Interviewer: The target is a DUF2541 family protein: MHLKRAAVLVGALGLAALAAQPSFARDRGPDHWEQLGCQKVGFLVDRDVIRVGRRDGKFSAIRLEVSGNTVFMNDLRVVYGNGAPDDIAVRSEIRDGGQTRALDLKGRGERVIDRIEMTYRAKPNFKGSAKVCVMGLT

The starting nanobody is: QVQLQESGGGLVQAGGSLRLSCAASGSTFSIKEMGWYRQAPGKEREFVAAIKWDGSTLYADSVKGRFTISRDNAKNTVYLQMNSLKPEDTAVYYCAVVVKYNDGKDYWGQGTQVTVSS

Co-folded model of the target and the binder:
């Protein structure tokens, strides 16, 4: 019954939100994003680390989600479980309420993340500190 | 986990000076930035000044040249020296900290009233 015609139907990927189901994405449902950690961001440039560790599983990509204020990202580095670093290019400005695209991790398939290192600051305005949460795609 | 106590507010005539203090206690090893915000009645809170543990500072344009933020790292205390005060500086002044561990919490003091009479 939901074929309210008038409306719509579909759209797991938020693409068209339409009708004949696009193929089911991955067997059992949509991609799953897991929160790896969050940090508060003040107005002066600082470096923060989100520790992830092996028990949280493996990931193929990450995404940054920003709230509270705009963040200027100077540097984003992922350190994998084997100690290898990955300096990820990302736009410097992420607006309040915004997010990055999915940022693919190096290598084939999914990787264990040891930690995520960020150098950044928030826009010095009336909104106060920002919050940056890192999400991992499984 | 971090408690903040402001002091030094009060009533002062325009052109006068006040020095605010904010002492931090508790899990102070996690503090990476301390600062001051203010909120006048009916207005949104606004940024005033901030300082990092390495001594670098930032000021809102409205207070630059008149206010000086400083920090005593041994005492985990931040100071705001406010000179050449104007009636528009009247507000409740809040001390705030940014911590490096990811608990999501904001840490603010109770606020101290500054009133600048013309």

Designer: Nothing here is measured in the lab, so every structure and every change in binding is a computed prediction.

Interviewer: Numbering each chain sequentially, what does E33Y+W53S do to the binder?

Designer: It ranks worse, so the starting design stays as the baseline. Glu33 in CDR1 lies against the target's Gly42 and Leu44 and hydrogen-bonds to the backbone of Phe43 and Leu44, while Trp53 in CDR2 has no stable contact. The variant cannot be placed reliably. Losing those bonds is a plausible cause, though the mutations are not separated.

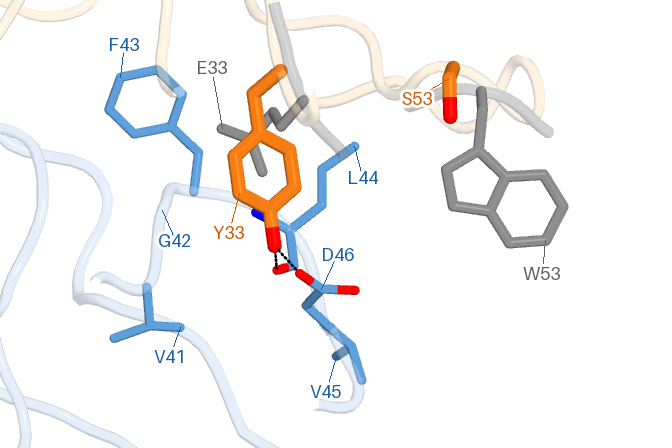
E33Y+W53S beside target residues Val41 to Asp46, with old side chains gray, new ones orange and the target blue. These views use one predicted model apiece and draw its polar contacts as dashes; the text goes by what most predictions agree on, which may be fewer bonds.

Interviewer: What about K52S, in CDR2?

Designer: Predicted affinity rises, and this becomes the baseline. Lys52 forms a salt bridge with the target's Asp46 and a hydrogen bond to its Val45 backbone; serine keeps only the packing against Leu44. Elsewhere, the binder's Asn102 replaces Lys32 in bonding to the target's Lys40 backbone, and its Glu33 and Leu58 lose contact with target Leu44. These contacts don't readily explain the gain.

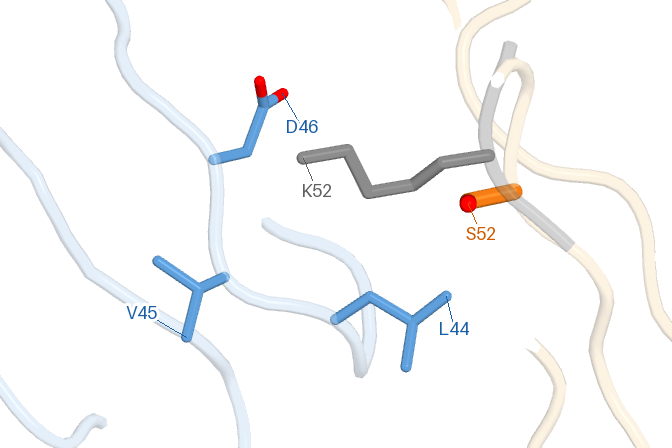
K52S with the target's Leu44, Val45 and Asp46.

Interviewer: And E33V?

Designer: It ranks far lower. Valine has no side-chain oxygen to take over glutamate's hydrogen bond to the target's Phe43 backbone. No dependable pose emerges, but this single mutation suggests that the carboxylate anchors the binder to that loop.

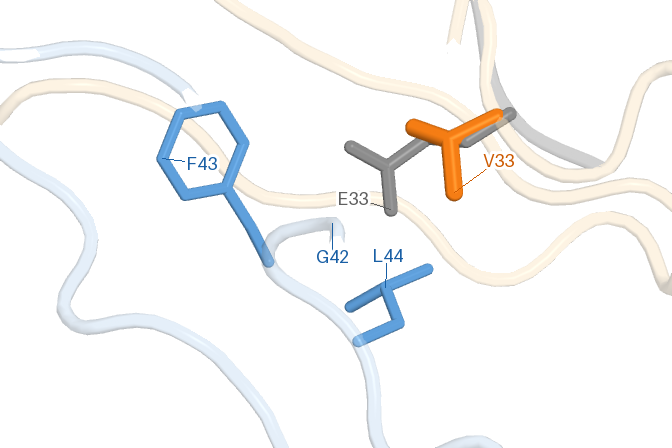
E33V overlaid on the baseline pose, near target Gly42, Phe43 and Leu44.

Interviewer: How does D106W, in CDR3, fare?

Designer: It is a much poorer predicted binder. Asp106 rests against the target's Lys40 and pairs with its positive charge. Tryptophan is neutral and bulky, so the lost salt bridge, crowding or both may be responsible; its own position is uncertain.

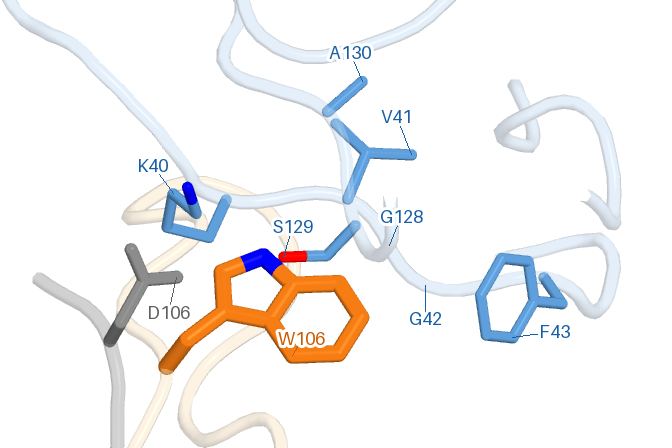
D106W overlaid on the baseline pose, near target Lys40 to Phe43 and Ser129.

Interviewer: What happens with K32N+E33M+Y101S?

Designer: Predicted affinity falls steeply, and the complex is poorly defined. In the baseline, Lys32 of CDR1 forms salt bridges with the target's Asp46 and Asp48, which neutral asparagine cannot do. Methionine removes the Glu33 carboxylate, while Tyr101 in CDR3 only grazes target Gln39. The CDR1 changes are the likelier causes.

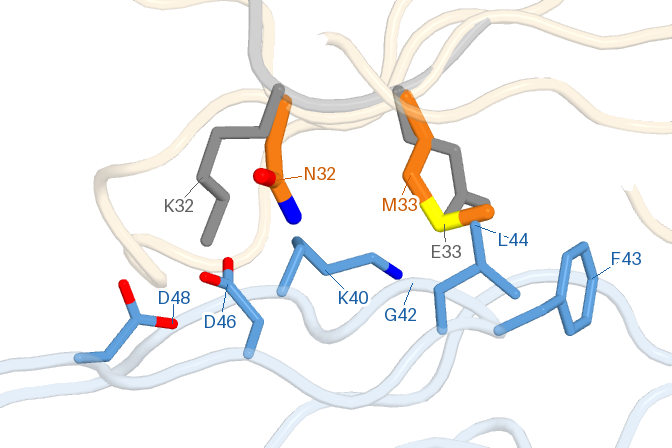
K32N and E33M overlaid on the baseline pose, near target Phe43, Asp46 and Asp48.

Interviewer: And G104Y, in CDR3?

Designer: It ranks about the same and is not carried forward. Gly104 only brushes the target, whereas tyrosine sits against its Cys38 and Lys131. Other contacts shift: the binder's Arg45 gains a hydrogen bond to the target's Phe126 backbone, and its Lys32 takes over from Asn102 at target Lys40. There seems to be room for a ring, without net benefit.

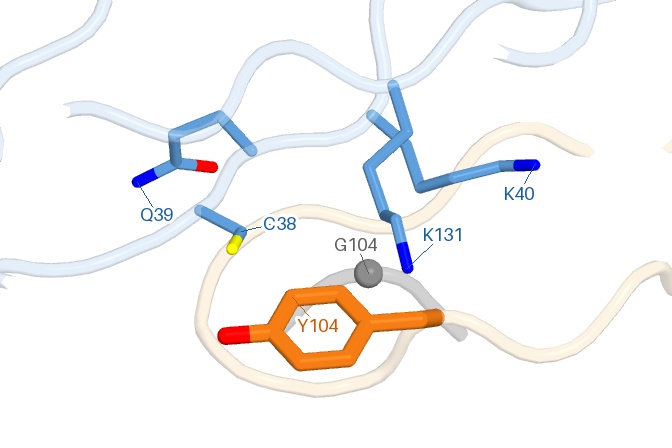
G104Y with the target's Cys38, Gln39, Lys40 and Lys131.

Interviewer: What does E33I+T57R+Y101L give?

Designer: A far lower rank, with no trustworthy placement. Thr57 in CDR2 has no consistent target contact and Tyr101 has very little. Suspicion falls on isoleucine, which, like valine, cannot reproduce Glu33's hydrogen bond.

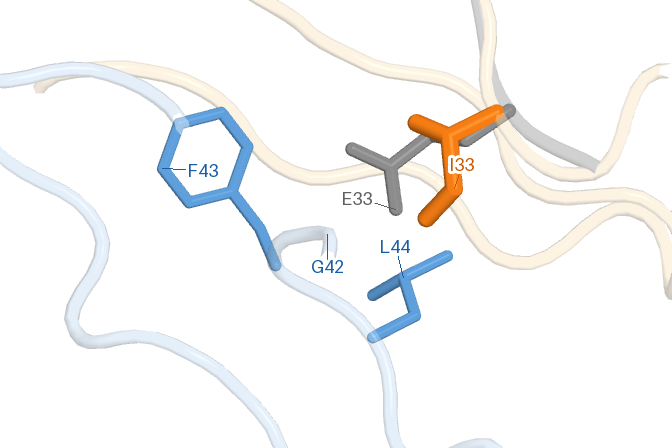
E33I overlaid on the baseline pose, near target Gly42, Phe43 and Leu44.

Interviewer: How about G104D+D106P?

Designer: The pair is predicted to diminish binding greatly. Proline removes the salt bridge to target Lys40, and a new aspartate at 104 evidently does not rescue the variant. Both mutations also restrict the CDR3 backbone, but without a reliable structure their effects remain conjecture.

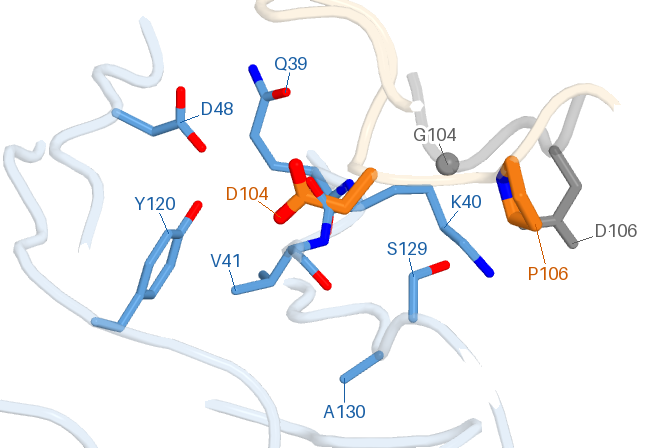
G104D+D106P overlaid on the baseline pose, near target Gln39, Lys40 and Ser129.

Interviewer: And L58F+D106G?

Designer: That ranks far worse, leaving the pose unresolved. Leu58 in CDR2 nestles against the target's Phe43 and Pro124, where a larger ring might crowd. Glycine at 106 again removes the partner for target Lys40, however, so the phenylalanine cannot be judged separately.

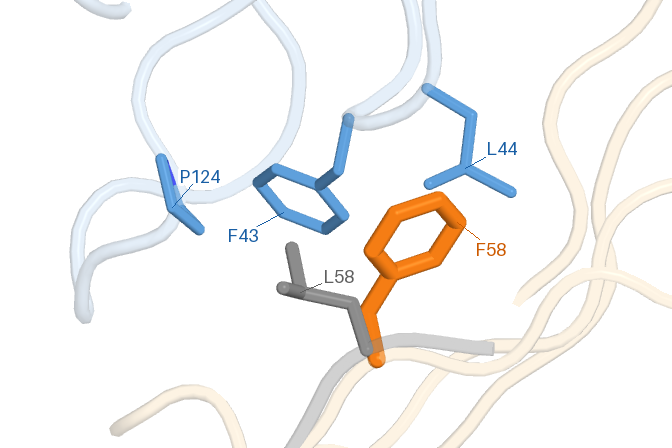
L58F overlaid on the baseline pose, near target Phe43, Leu44 and Pro124.

Interviewer: What comes of S52I+Y101N+D106W?

Designer: Predicted affinity falls sharply, with no convincing arrangement on the target. Isoleucine adds bulk where Ser52 meets target Leu44, and asparagine replaces a marginal tyrosine. Since D106W alone causes a large drop, this says little about either.

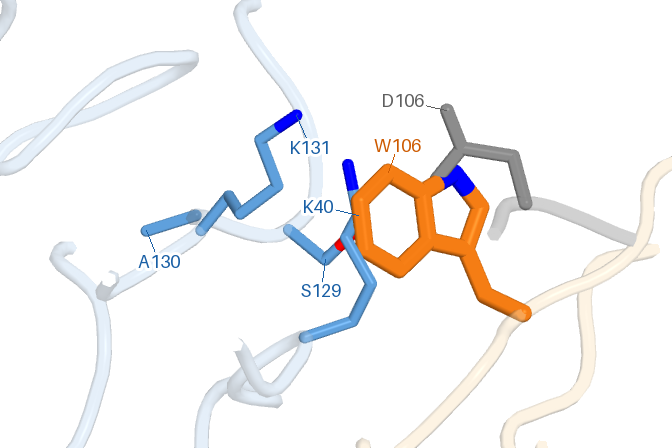
D106W overlaid on the baseline pose, near target Lys40 and Ser129 to Lys131.

Interviewer: And A50N+S52T+G104N?

Designer: It is a far poorer predicted binder. Ala50 and Ser52 in CDR2 touch the target's Phe43 and Leu44, respectively, and Gly104 skims the area around its Lys40. All three grow, and polar asparagine may suit the phenyl ring badly. The new contacts are too uncertain to single out a cause.

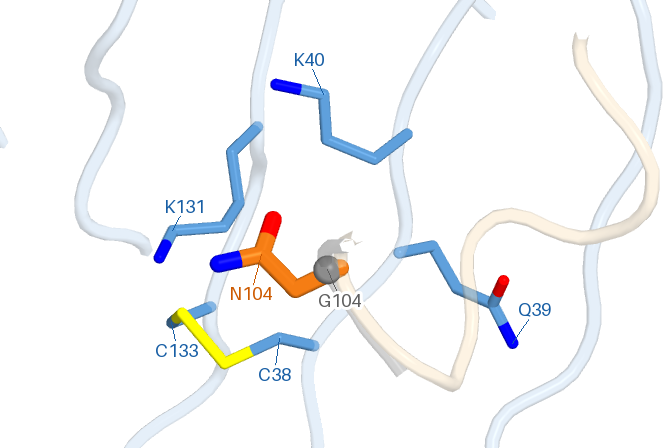
G104N overlaid on the baseline pose, near target Cys38 to Lys40 and Lys131.

Interviewer: How does E33M+T57W do?

Designer: It ranks much lower, so the baseline still carries only K52S. The binder adopts a different pose, with Met33 against the target's Phe43 and Pro124 and Trp57 making no lasting contact. Hydrophobic packing apparently fails to replace glutamate's bond to the backbone.

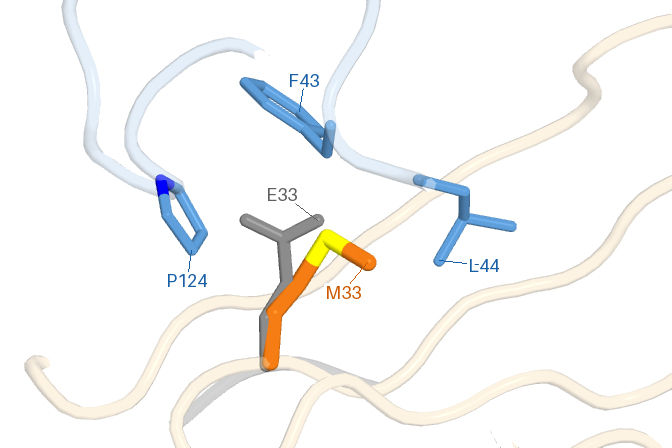
E33M with target Phe43, Leu44 and Pro124, the earlier binder overlaid on the variant's pose.

Interviewer: What about S56R+V98I?

Designer: It ranks higher and becomes the baseline. In CDR2, Arg56 keeps serine's contact with target Leu44 and reaches the Val45 backbone with a hydrogen bond. In CDR3, Ile98 settles against the target's Lys40 and Ser129, which valine scarcely reaches. The framework's Tyr37 also trades target Gly128 for Phe126. Extra reach may help at either mutated position, or both.

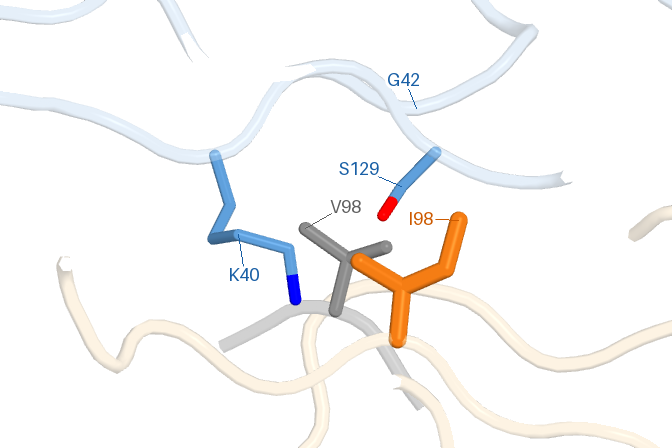
V98I with the target's Lys40, Gly42 and Ser129.

Interviewer: And K32R+E33S+R56L?

Designer: This variant ranks far worse and has no clear binding geometry. Arginine preserves the charge facing target Asp46 and Asp48, but serine is probably too short for Glu33's bonds to the target's Phe43 and Leu44. Leucine at 56 cannot hydrogen-bond to target Val45 through its side chain. Any of these changes may contribute.

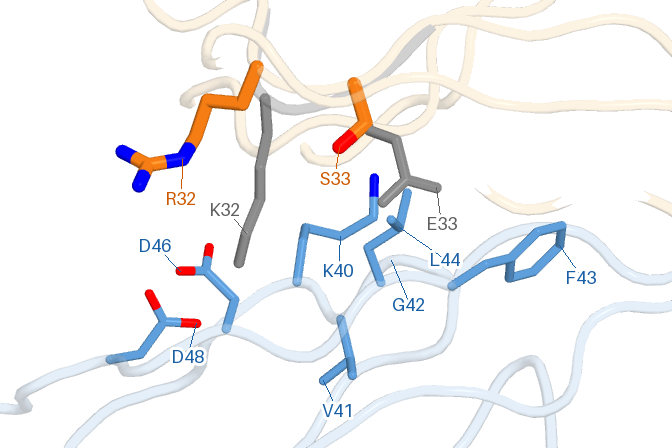
K32R and E33S overlaid on the baseline pose, near target Phe43, Leu44, Asp46 and Asp48.

Interviewer: What does L58I+V99N+K100R do?

Designer: It is predicted to boost binding, and all three are kept. Where Val99 in CDR3 only grazes target Lys40, asparagine hydrogen-bonds to that residue's backbone and lies against Val41 and Gly42. Ile58 retains the target's Leu44 and Pro124 but gives up Phe43, which the binder's Ile98 now touches in place of Lys40. Arg100 has no stable contact, and binder Lys32 loses its bond to the Lys40 backbone. Asn99 is a plausible contributor, though its effect is not isolated.

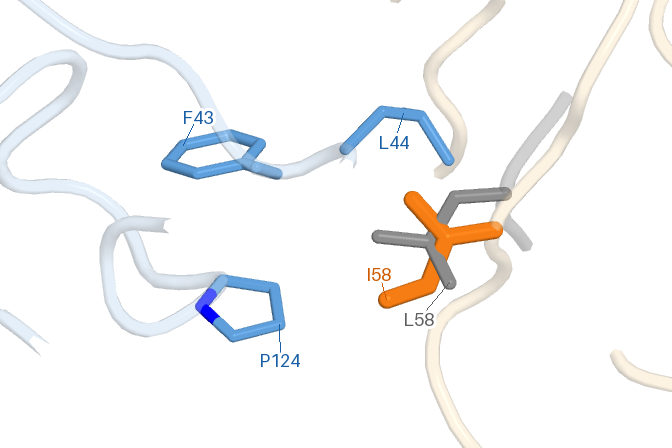
L58I with the target's Phe43, Leu44 and Pro124.

Interviewer: Which design ranks best overall?

Designer: The one carrying K52S+S56R+L58I+V98I+V99N+K100R. It ranks far better than the start, and its interface is predicted with confidence.

Its sequence is: QVQLQESGGGLVQAGGSLRLSCAASGSTFSIKEMGWYRQAPGKEREFVAAISWDGRTIYADSVKGRFTISRDNAKNTVYLQMNSLKPEDTAVYYCAVINRYNDGKDYWGQGTQVTVSS

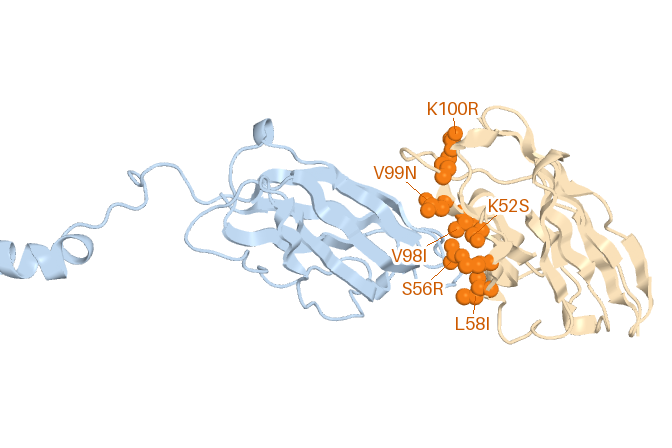
The final complex, with the target pale blue, the binder pale orange and side chains that differ from the start as orange spheres.

Interviewer: What does this target want from a binder?

Designer: The predictions favor hydrogen bonds to the target's backbone from Lys40 to Val45, flanked by complementary charges. The clearest requirements on the binder are Glu33, bonding to the loop at Phe43 and Leu44, and Asp106, pairing with Lys40. Binder Lys32 complements the target's Asp46 and Asp48, although it is never changed alone.

Around the target's Phe43, Leu44, Pro124 and Phe126, the favored design supplies aromatic and aliphatic side chains: framework Tyr37 and Phe47, plus Ile58 and Ile98. Serine is preferred to lysine at 52, while Arg56 and Asn99 add bonds to the target's backbone, with support only from combined mutations.

Avoid replacing either acidic anchor, since every variant that does so ranks lower. Added contact alone, as with tyrosine at 104, need not raise predicted affinity.